How do you grip a protein surface where greasy side chains sit among acids and amides, spread over strands and loops? Covering the greasy parts can pay, but every polar group buried along with them loses its water and needs a new partner. Our target is a single-stranded DNA-binding protein from Cyanobacteriota, and our binder is a nanobody.

The target: MSNAILNTWTVRGNLATDVAITTVALDNGRQTKVADATLYVRGLRDRNGSFAMNLNIWEGSAAWRSLSFLKKGSPIICIGSAEPSPYISQADGMPKAGLTMDVIDVDVKSWLDDRYPSQRAAYNIVA

The starting nanobody: EVQLQASGGGFVQPGGSLRLSCAASGSILDVFKIGWFRQAPGKEREFVSAIRGSSGSTSYYADSVKGRFTISRDNSKNTVYLQMNSLRAEDTATYYCAPIMSPSLVGDIGYWGQGTQVTVSS

Predicted starting complex, target first:
């Protein structure tokens, strides 16, 4: 049973970091790369709060082709498989809960693309 | 609370082997990514290896250690191991393990514990 089939998340948030690329070695002596970024995702219960999700974008994935569009501050929608990823916070040295997503795909342009003004207009009319 | 303790360091000759252990308190090992990092005096801390805890455990290696180091996990002992073979002088460093969110975001990790010293010299 594959975790990817049973564990698919769609989240929207803002990138807290630019993409950082780490090169890793595979068993056969070949190299691959992973692109890492942190996404702030808004918490439902805390309307002013957010939580951190680490995005792993693997070389060869569909999302890898979008790396040049992924900048600190960018609003994005991403879909992938998520798992717990506790870490030690840089800000205070304390352990924190976190999540890591193996990203299948990202959408940057639907938030910032002028080709979709009706989405923004419909949203403004509701308000 | 999770605490990880690195151990197993020592003195070895070039070409020798050591196995480092990263033991966990509490049962986090089977679901969390555990990473090994190292820091030599006067140098920046660098990524060495990591193992994911999801099904089908994926292992990551820095270029400098690929083919020489093997990371593994024994969930019955709540321990991650780093088998270091064909050791070289440049592997001399203090080795640290931690539950990590990202192998590339070393600066996001504030506390690492004491680590374990590996010294490779003739």

Numbering runs sequentially along each chain, not by an antibody scheme, and residues are the binder's unless I attribute them to the target. Every structure, and every verdict on binding, is computed rather than measured.

## Design 1: CDR3

We begin with M101Q+P103L+D108E. The starting nanobody has no reliable pose, so there are no old contacts to describe. The model says these mutations strengthen the interface, and this becomes the running best. Q101 hydrogen-bonds to target N54 and S85 and rests on Y87. L103 meets target T22 and V34, its backbone bonding to D36, while E108 finds no lasting partner. The first two probably help anchor the loop.

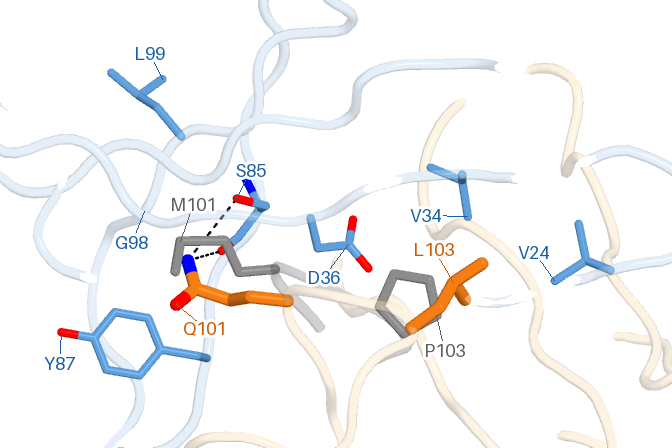
M101Q and P103L near target D36, S85 and Y87, with old side chains gray, new ones orange and target residues blue. Each close-up shows one of several predicted models, with close polar atoms joined by dashes; the text counts only contacts that most of the models share.

## Design 2: CDR3

Next is S102Y+Y111H. S102 lies against target D36, and Y111 grazes target I88 and Q90. With these in place, the binder is predicted to bind worse, so we drop them. The pose becomes uncertain, perhaps because a ring is too bulky at 102.

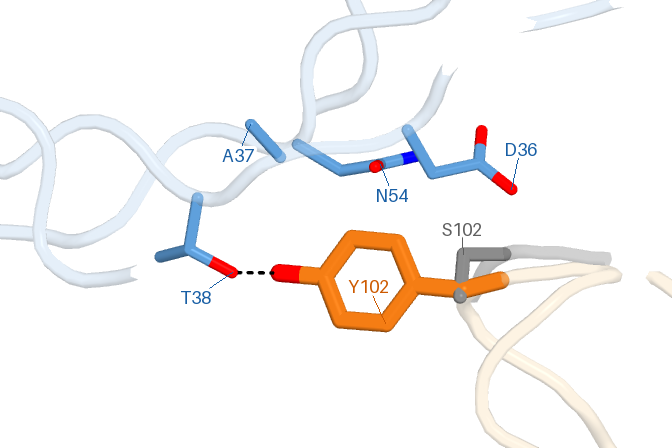
S102Y beside target D36, T38 and N54.

## Design 3: CDR1 and CDR3

In S27Y+P99V, the serine has no stable contact and the proline sits on target I88. Predicted affinity holds steady, and we keep the running best. Y27 brushes target I88 and V99 adds target Y87, but Q101 loses a hydrogen bond to target S85. The changes may simply cancel.

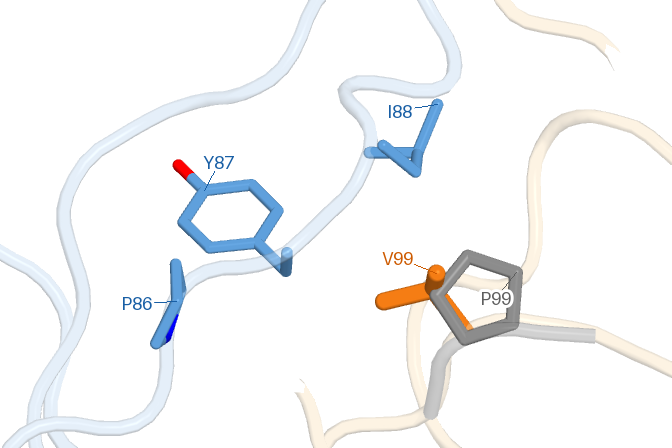
P99V with target P86, Y87 and I88.

## Design 4: CDR1 and CDR2

Now consider F32Y+G53I. F32 packs against target P86, Y87 and I88, while G53 has no regular partner. Against the running best, this wins on predicted binding by a wide margin, and we carry it forward. Y32 lies on target E83, S85 and T100, a polar patch that may suit its hydroxyl. I53 makes no lasting contact, but S54 and Y61 gain hydrogen bonds to target E83 and D27, and the N-terminus lets go of target I88 and G93. Either mutation could drive this rearrangement.

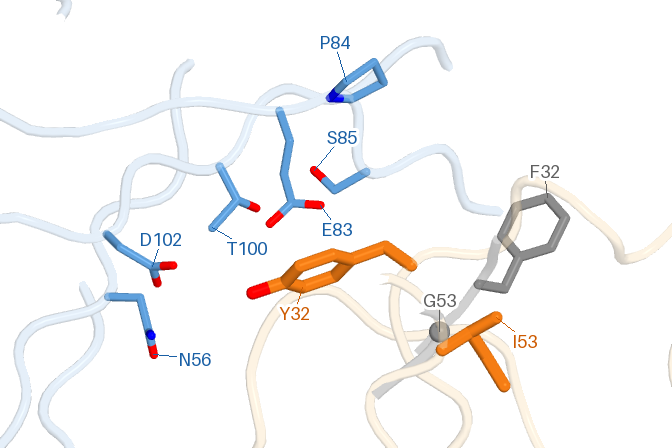
F32Y and G53I overlaid near target E83, S85 and T100.

## Design 5: CDR2 and CDR3

R52L+S102I replaces an arginine salt-bridged to target E83 and D102, and a serine hydrogen-bonded to target D36. The model has the interface weakening sharply, so neither stays. No dependable pose remains. Hydrocarbon side chains cannot satisfy those carboxylates, which is the likely trouble.

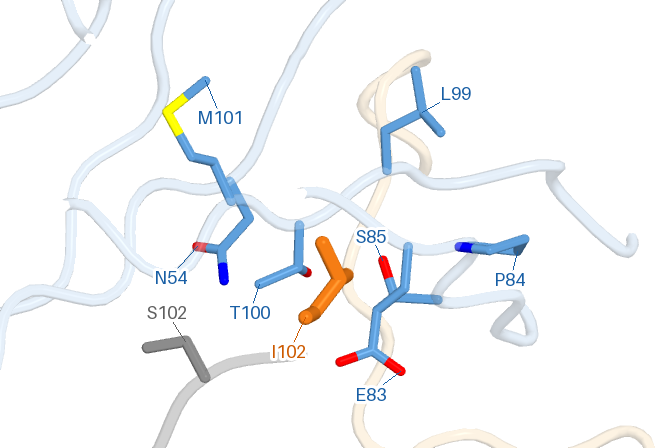
S102I overlaid near target N54, E83 and S85.

## Design 6: CDR3

Take Q101Y+L103Q. Q101 hydrogen-bonds to target N54 and S85, and L103 leans on target T22. This binder is expected to bind far worse, and we set it aside. The model cannot place it with confidence. Tyrosine may not fit the glutamine's niche, and 103 may need to be nonpolar.

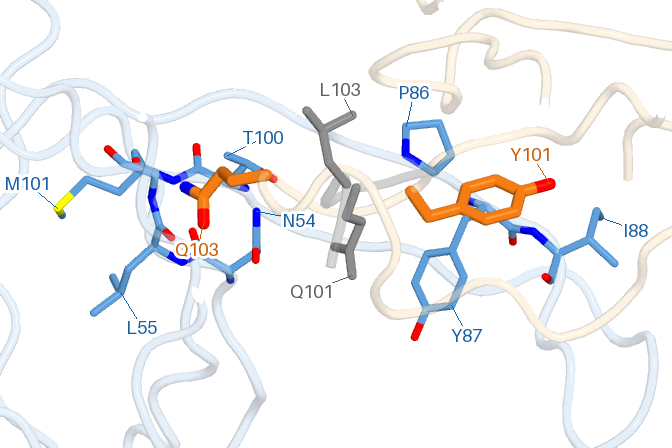
Q101Y and L103Q overlaid near target N54, P86 and Y87.

## Design 7: CDR1 and CDR3

With V31L+S104G, we change a valine that has no steady partner and a serine that skims target A20, T22 and D36. Computed affinity improves, giving a new running best. L31 reaches target P86. G104 stays at the margin, but the L103 backbone bonds to target D36, and L105 settles on target A20 and D36. Longer reach or a more pliable loop could explain it.

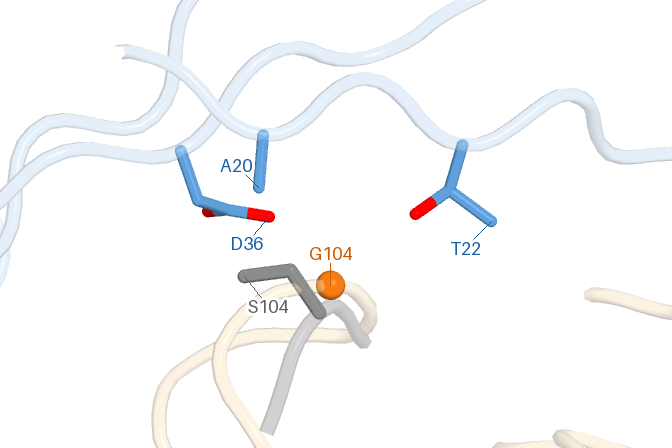
S104G beside target A20, T22 and D36.

## Design 8: CDR1 and CDR3

Here is D30R+Q101M+G104S. D30 and G104 only graze the target, whereas Q101 hydrogen-bonds to target N54, S85 and L99. This is predicted to lose to the running best, which stands. R30 finds no partner, S104 brushes target D36, and Y32 slides onto target P84 and P86. M101 packs against target A52, N54 and Y87 without those hydrogen bonds, suggesting that filling the space is not enough.

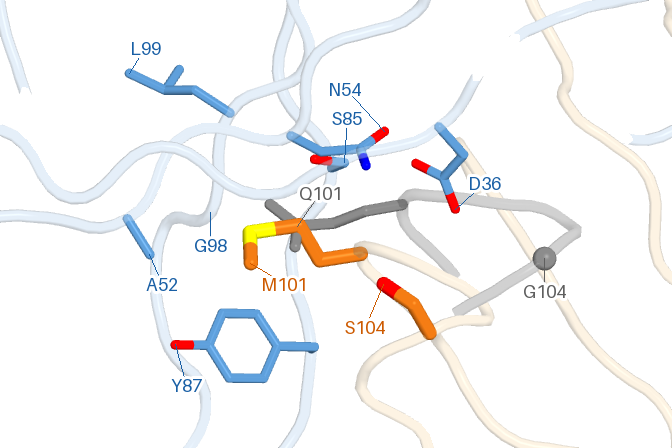
Q101M and G104S among target D36, N54, S85 and Y87.

## Design 9: all three CDRs

Y32F+R52S+Y111N alters the ring on target E83, S85 and T100, the salt-bridging arginine, and the ring on target Q90, D92 and G93. The modelled interface is much weaker, and we discard it. The pose shifts, F32 returns to target P86, Y87 and I88, and both S52 and N111 disengage. Any of these losses might be responsible.

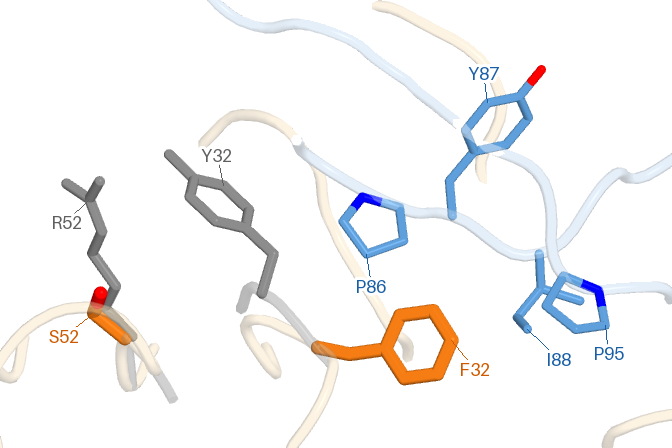
Y32F and R52S overlaid, with target P86, Y87, I88 and P95.

## Design 10: CDR1 and CDR3

In D30Y+L31T+Y111K, the first two residues touch target P86, D30 only lightly, and Y111 covers target Q90, D92 and G93. Binding is predicted to be far worse, and we keep none of them. The pose is unresolved. Lysine could in principle pair with target D92, but probably cannot replace a flat ring.

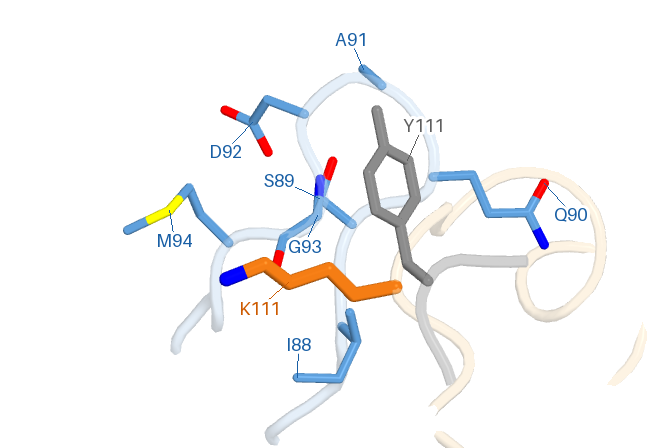
Y111K overlaid on target Q90, A91, D92 and G93.

## Design 11: CDR3

G107L+Y111R changes that same tyrosine and a glycine whose backbone bonds to target Q90. Predicted affinity declines steeply, so the running best stays. The binder shifts, L107 makes no stable contact, and R111 only skims target D92 and G93. Both grips on this target loop appear to slip.

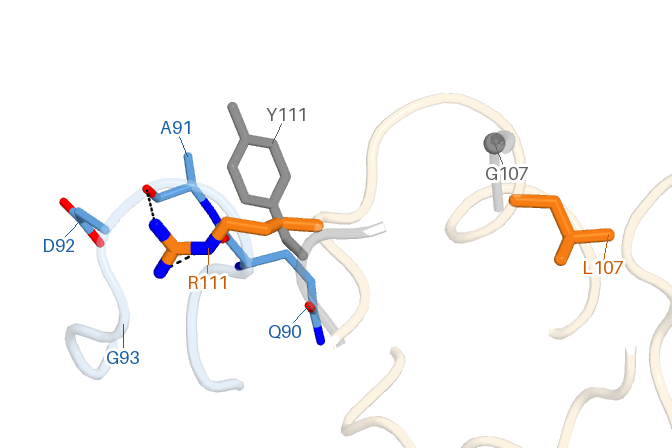
G107L and Y111R overlaid near target Q90, D92 and G93.

## Design 12: CDR3

Now try I100F+G107Q. I100 brushes target P86 and Y87, and G107 holds target Q90. This loses on computed binding, and we leave it behind. Both new residues keep the old contacts, but Q101 loses its backbone bond to target N54, and L105 leaves target A20. Extra bulk may nudge the loop, though the contacts give no clear cause.

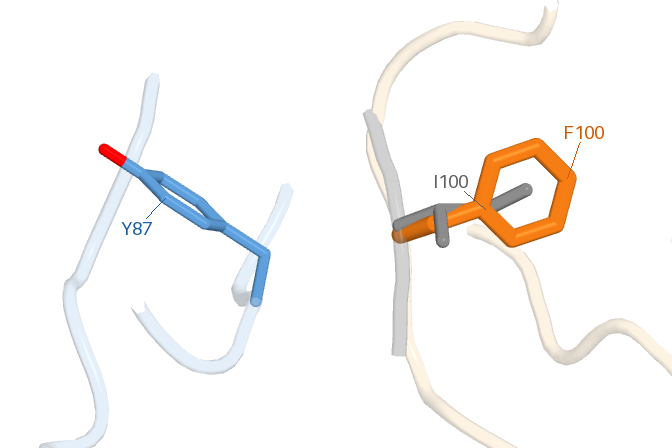
I100F beside target Y87.

## Design 13: CDR1 and CDR2

L31V+R52Y changes the leucine on target P86 and the arginine between target E83 and D102. The model says the interface weakens greatly, so we move on without it. V31 falls out of contact, and Y52 merely grazes target N56 and W58. Since valine at 31 served in an earlier running best, I suspect mainly the lost charge.

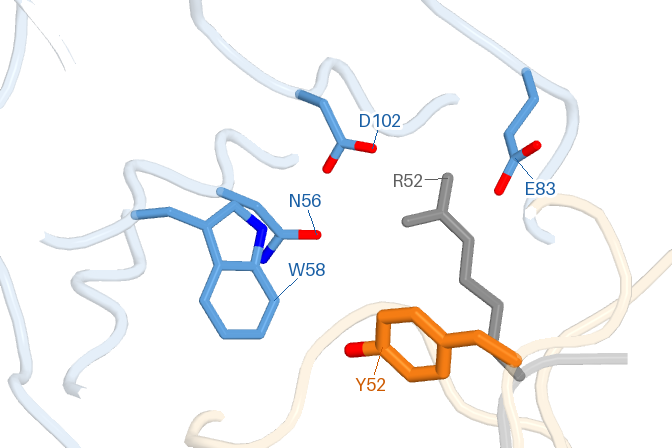
R52Y among target N56, W58, E83 and D102.

## Design 14: CDR3

In S102N+G104L, the serine rests on target D36 and the glycine skims target A20, T22 and D36. This binder is predicted to bind better, and becomes the running best. N102 keeps target D36 and hydrogen-bonds to target N54, as Q101's backbone bond there disappears. L104 takes over target A20 from L105. The backbones of L104, V106 and E108 now bond to target Q90, and that of P99 to target I88. The benefit probably comes from reseating the whole loop.

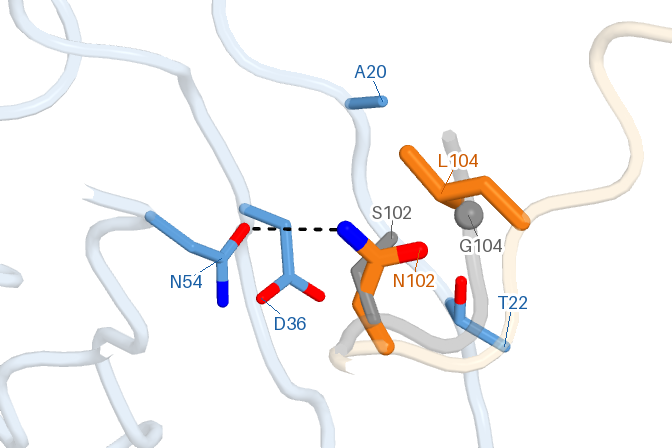
S102N and G104L with target A20, T22, D36 and N54.

## Design 15: all three CDRs

Consider Y32N+R52V+N102W. Y32 and R52 both engage target E83, and N102 contacts target D36 and N54. Computed affinity falls heavily, and we reject the set. No trustworthy pose emerges. Losing a ring and a charge while crowding position 102 offers several possible causes.

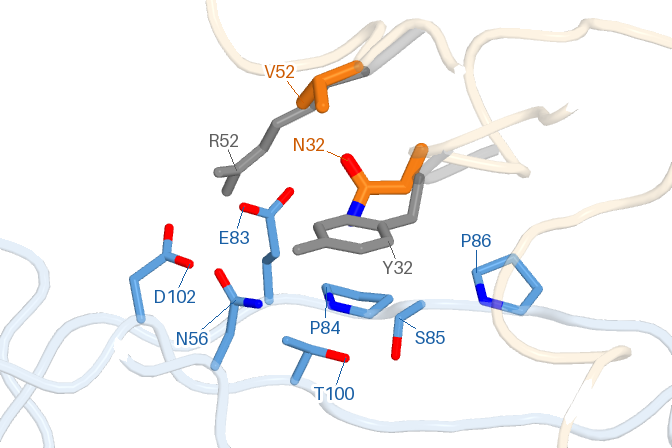
Y32N and R52V overlaid near target E83, S85, T100 and D102.

## Design 16: CDR2 and CDR3

S59T+G107V changes a serine lightly touching target A25, L26 and D27, and the glycine bonded to target Q90. Against the running best, it is expected to lose badly and is not kept. T59 only brushes target A25, V107 loses the hydrogen bond, and P99 loses its bond to target I88. Glycine may allow a backbone shape that branched valine resists.

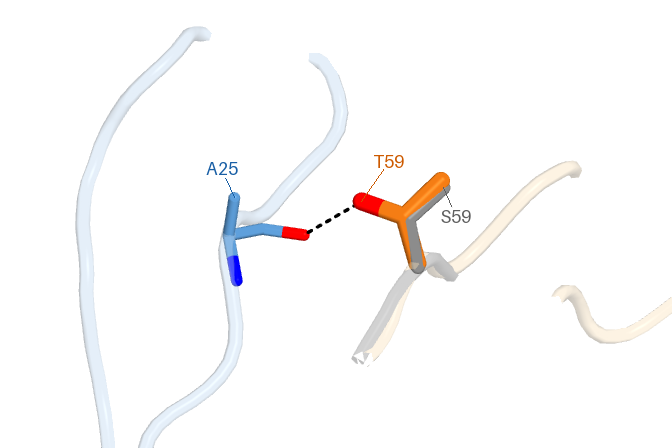
S59T overlaid beside target A25.

## Design 17: CDR1 and CDR3

Y32S+I100S+Y111Q replaces the ring on target E83, S85 and T100, an isoleucine skimming target P86 and Y87, and the ring across target Q90 to G93. The modelled interface weakens drastically, so the running best stands. The pose is again uncertain, perhaps because too much packing surface is gone.

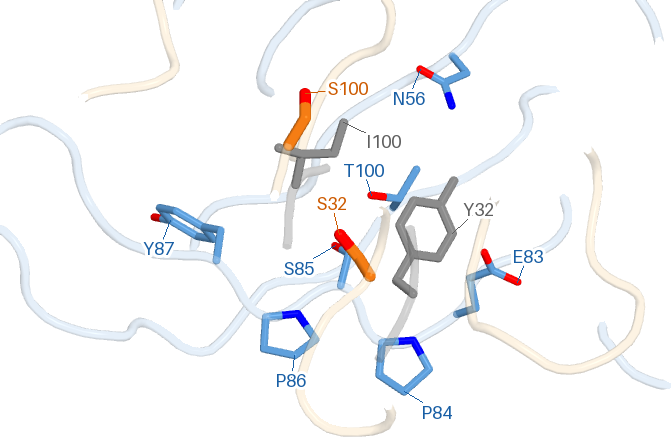
Y32S and I100S near target E83, S85, Y87 and T100.

## What the predictions favor

The best overall is design 14, which accumulates the mutations of designs 1, 4, 7 and 14. It has a confident modelled interface and is predicted to bind far better than the start.

Its sequence: EVQLQASGGGFVQPGGSLRLSCAASGSILDLYKIGWFRQAPGKEREFVSAIRISSGSTSYYADSVKGRFTISRDNSKNTVYLQMNSLRAEDTATYYCAPIQNLLLVGEIGYWGQGTQVTVSS

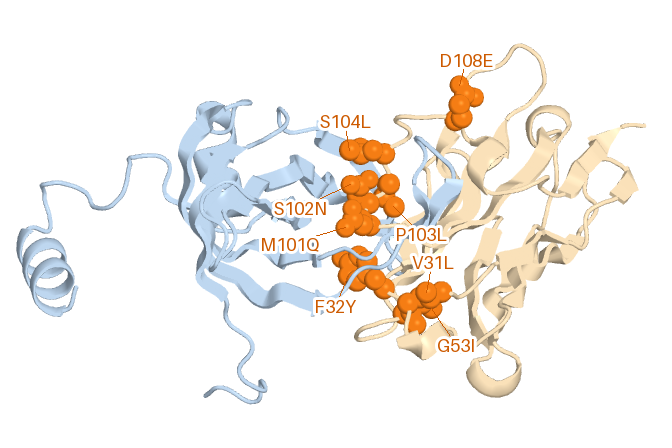
The final complex, with the target pale blue, the binder pale orange and side chains that differ from the start as orange spheres.

Mutations always came in groups, so advice on single positions is inference. The predictions favor arginine at 52, facing target E83 and D102, with tyrosine at 32 alongside. They favor amides at 101 and 102, for target S85 and N54, and leucines at 103 and 104, for target T22 and A20. Around target Q90, they favor a CDR3 backbone free to hydrogen-bond, with glycine at 107 and tyrosine at 111. Framework residues Y60, Y61 and W112 add packing on target L26, A25 and I88, respectively, though they were never varied.

Avoid neutralizing 52, removing the tyrosines at 32 and 111, adding a side chain at 107, or putting hydrophobic or aromatic residues at 101 and 102. In these models, added bulk is a poor trade for a satisfied polar group.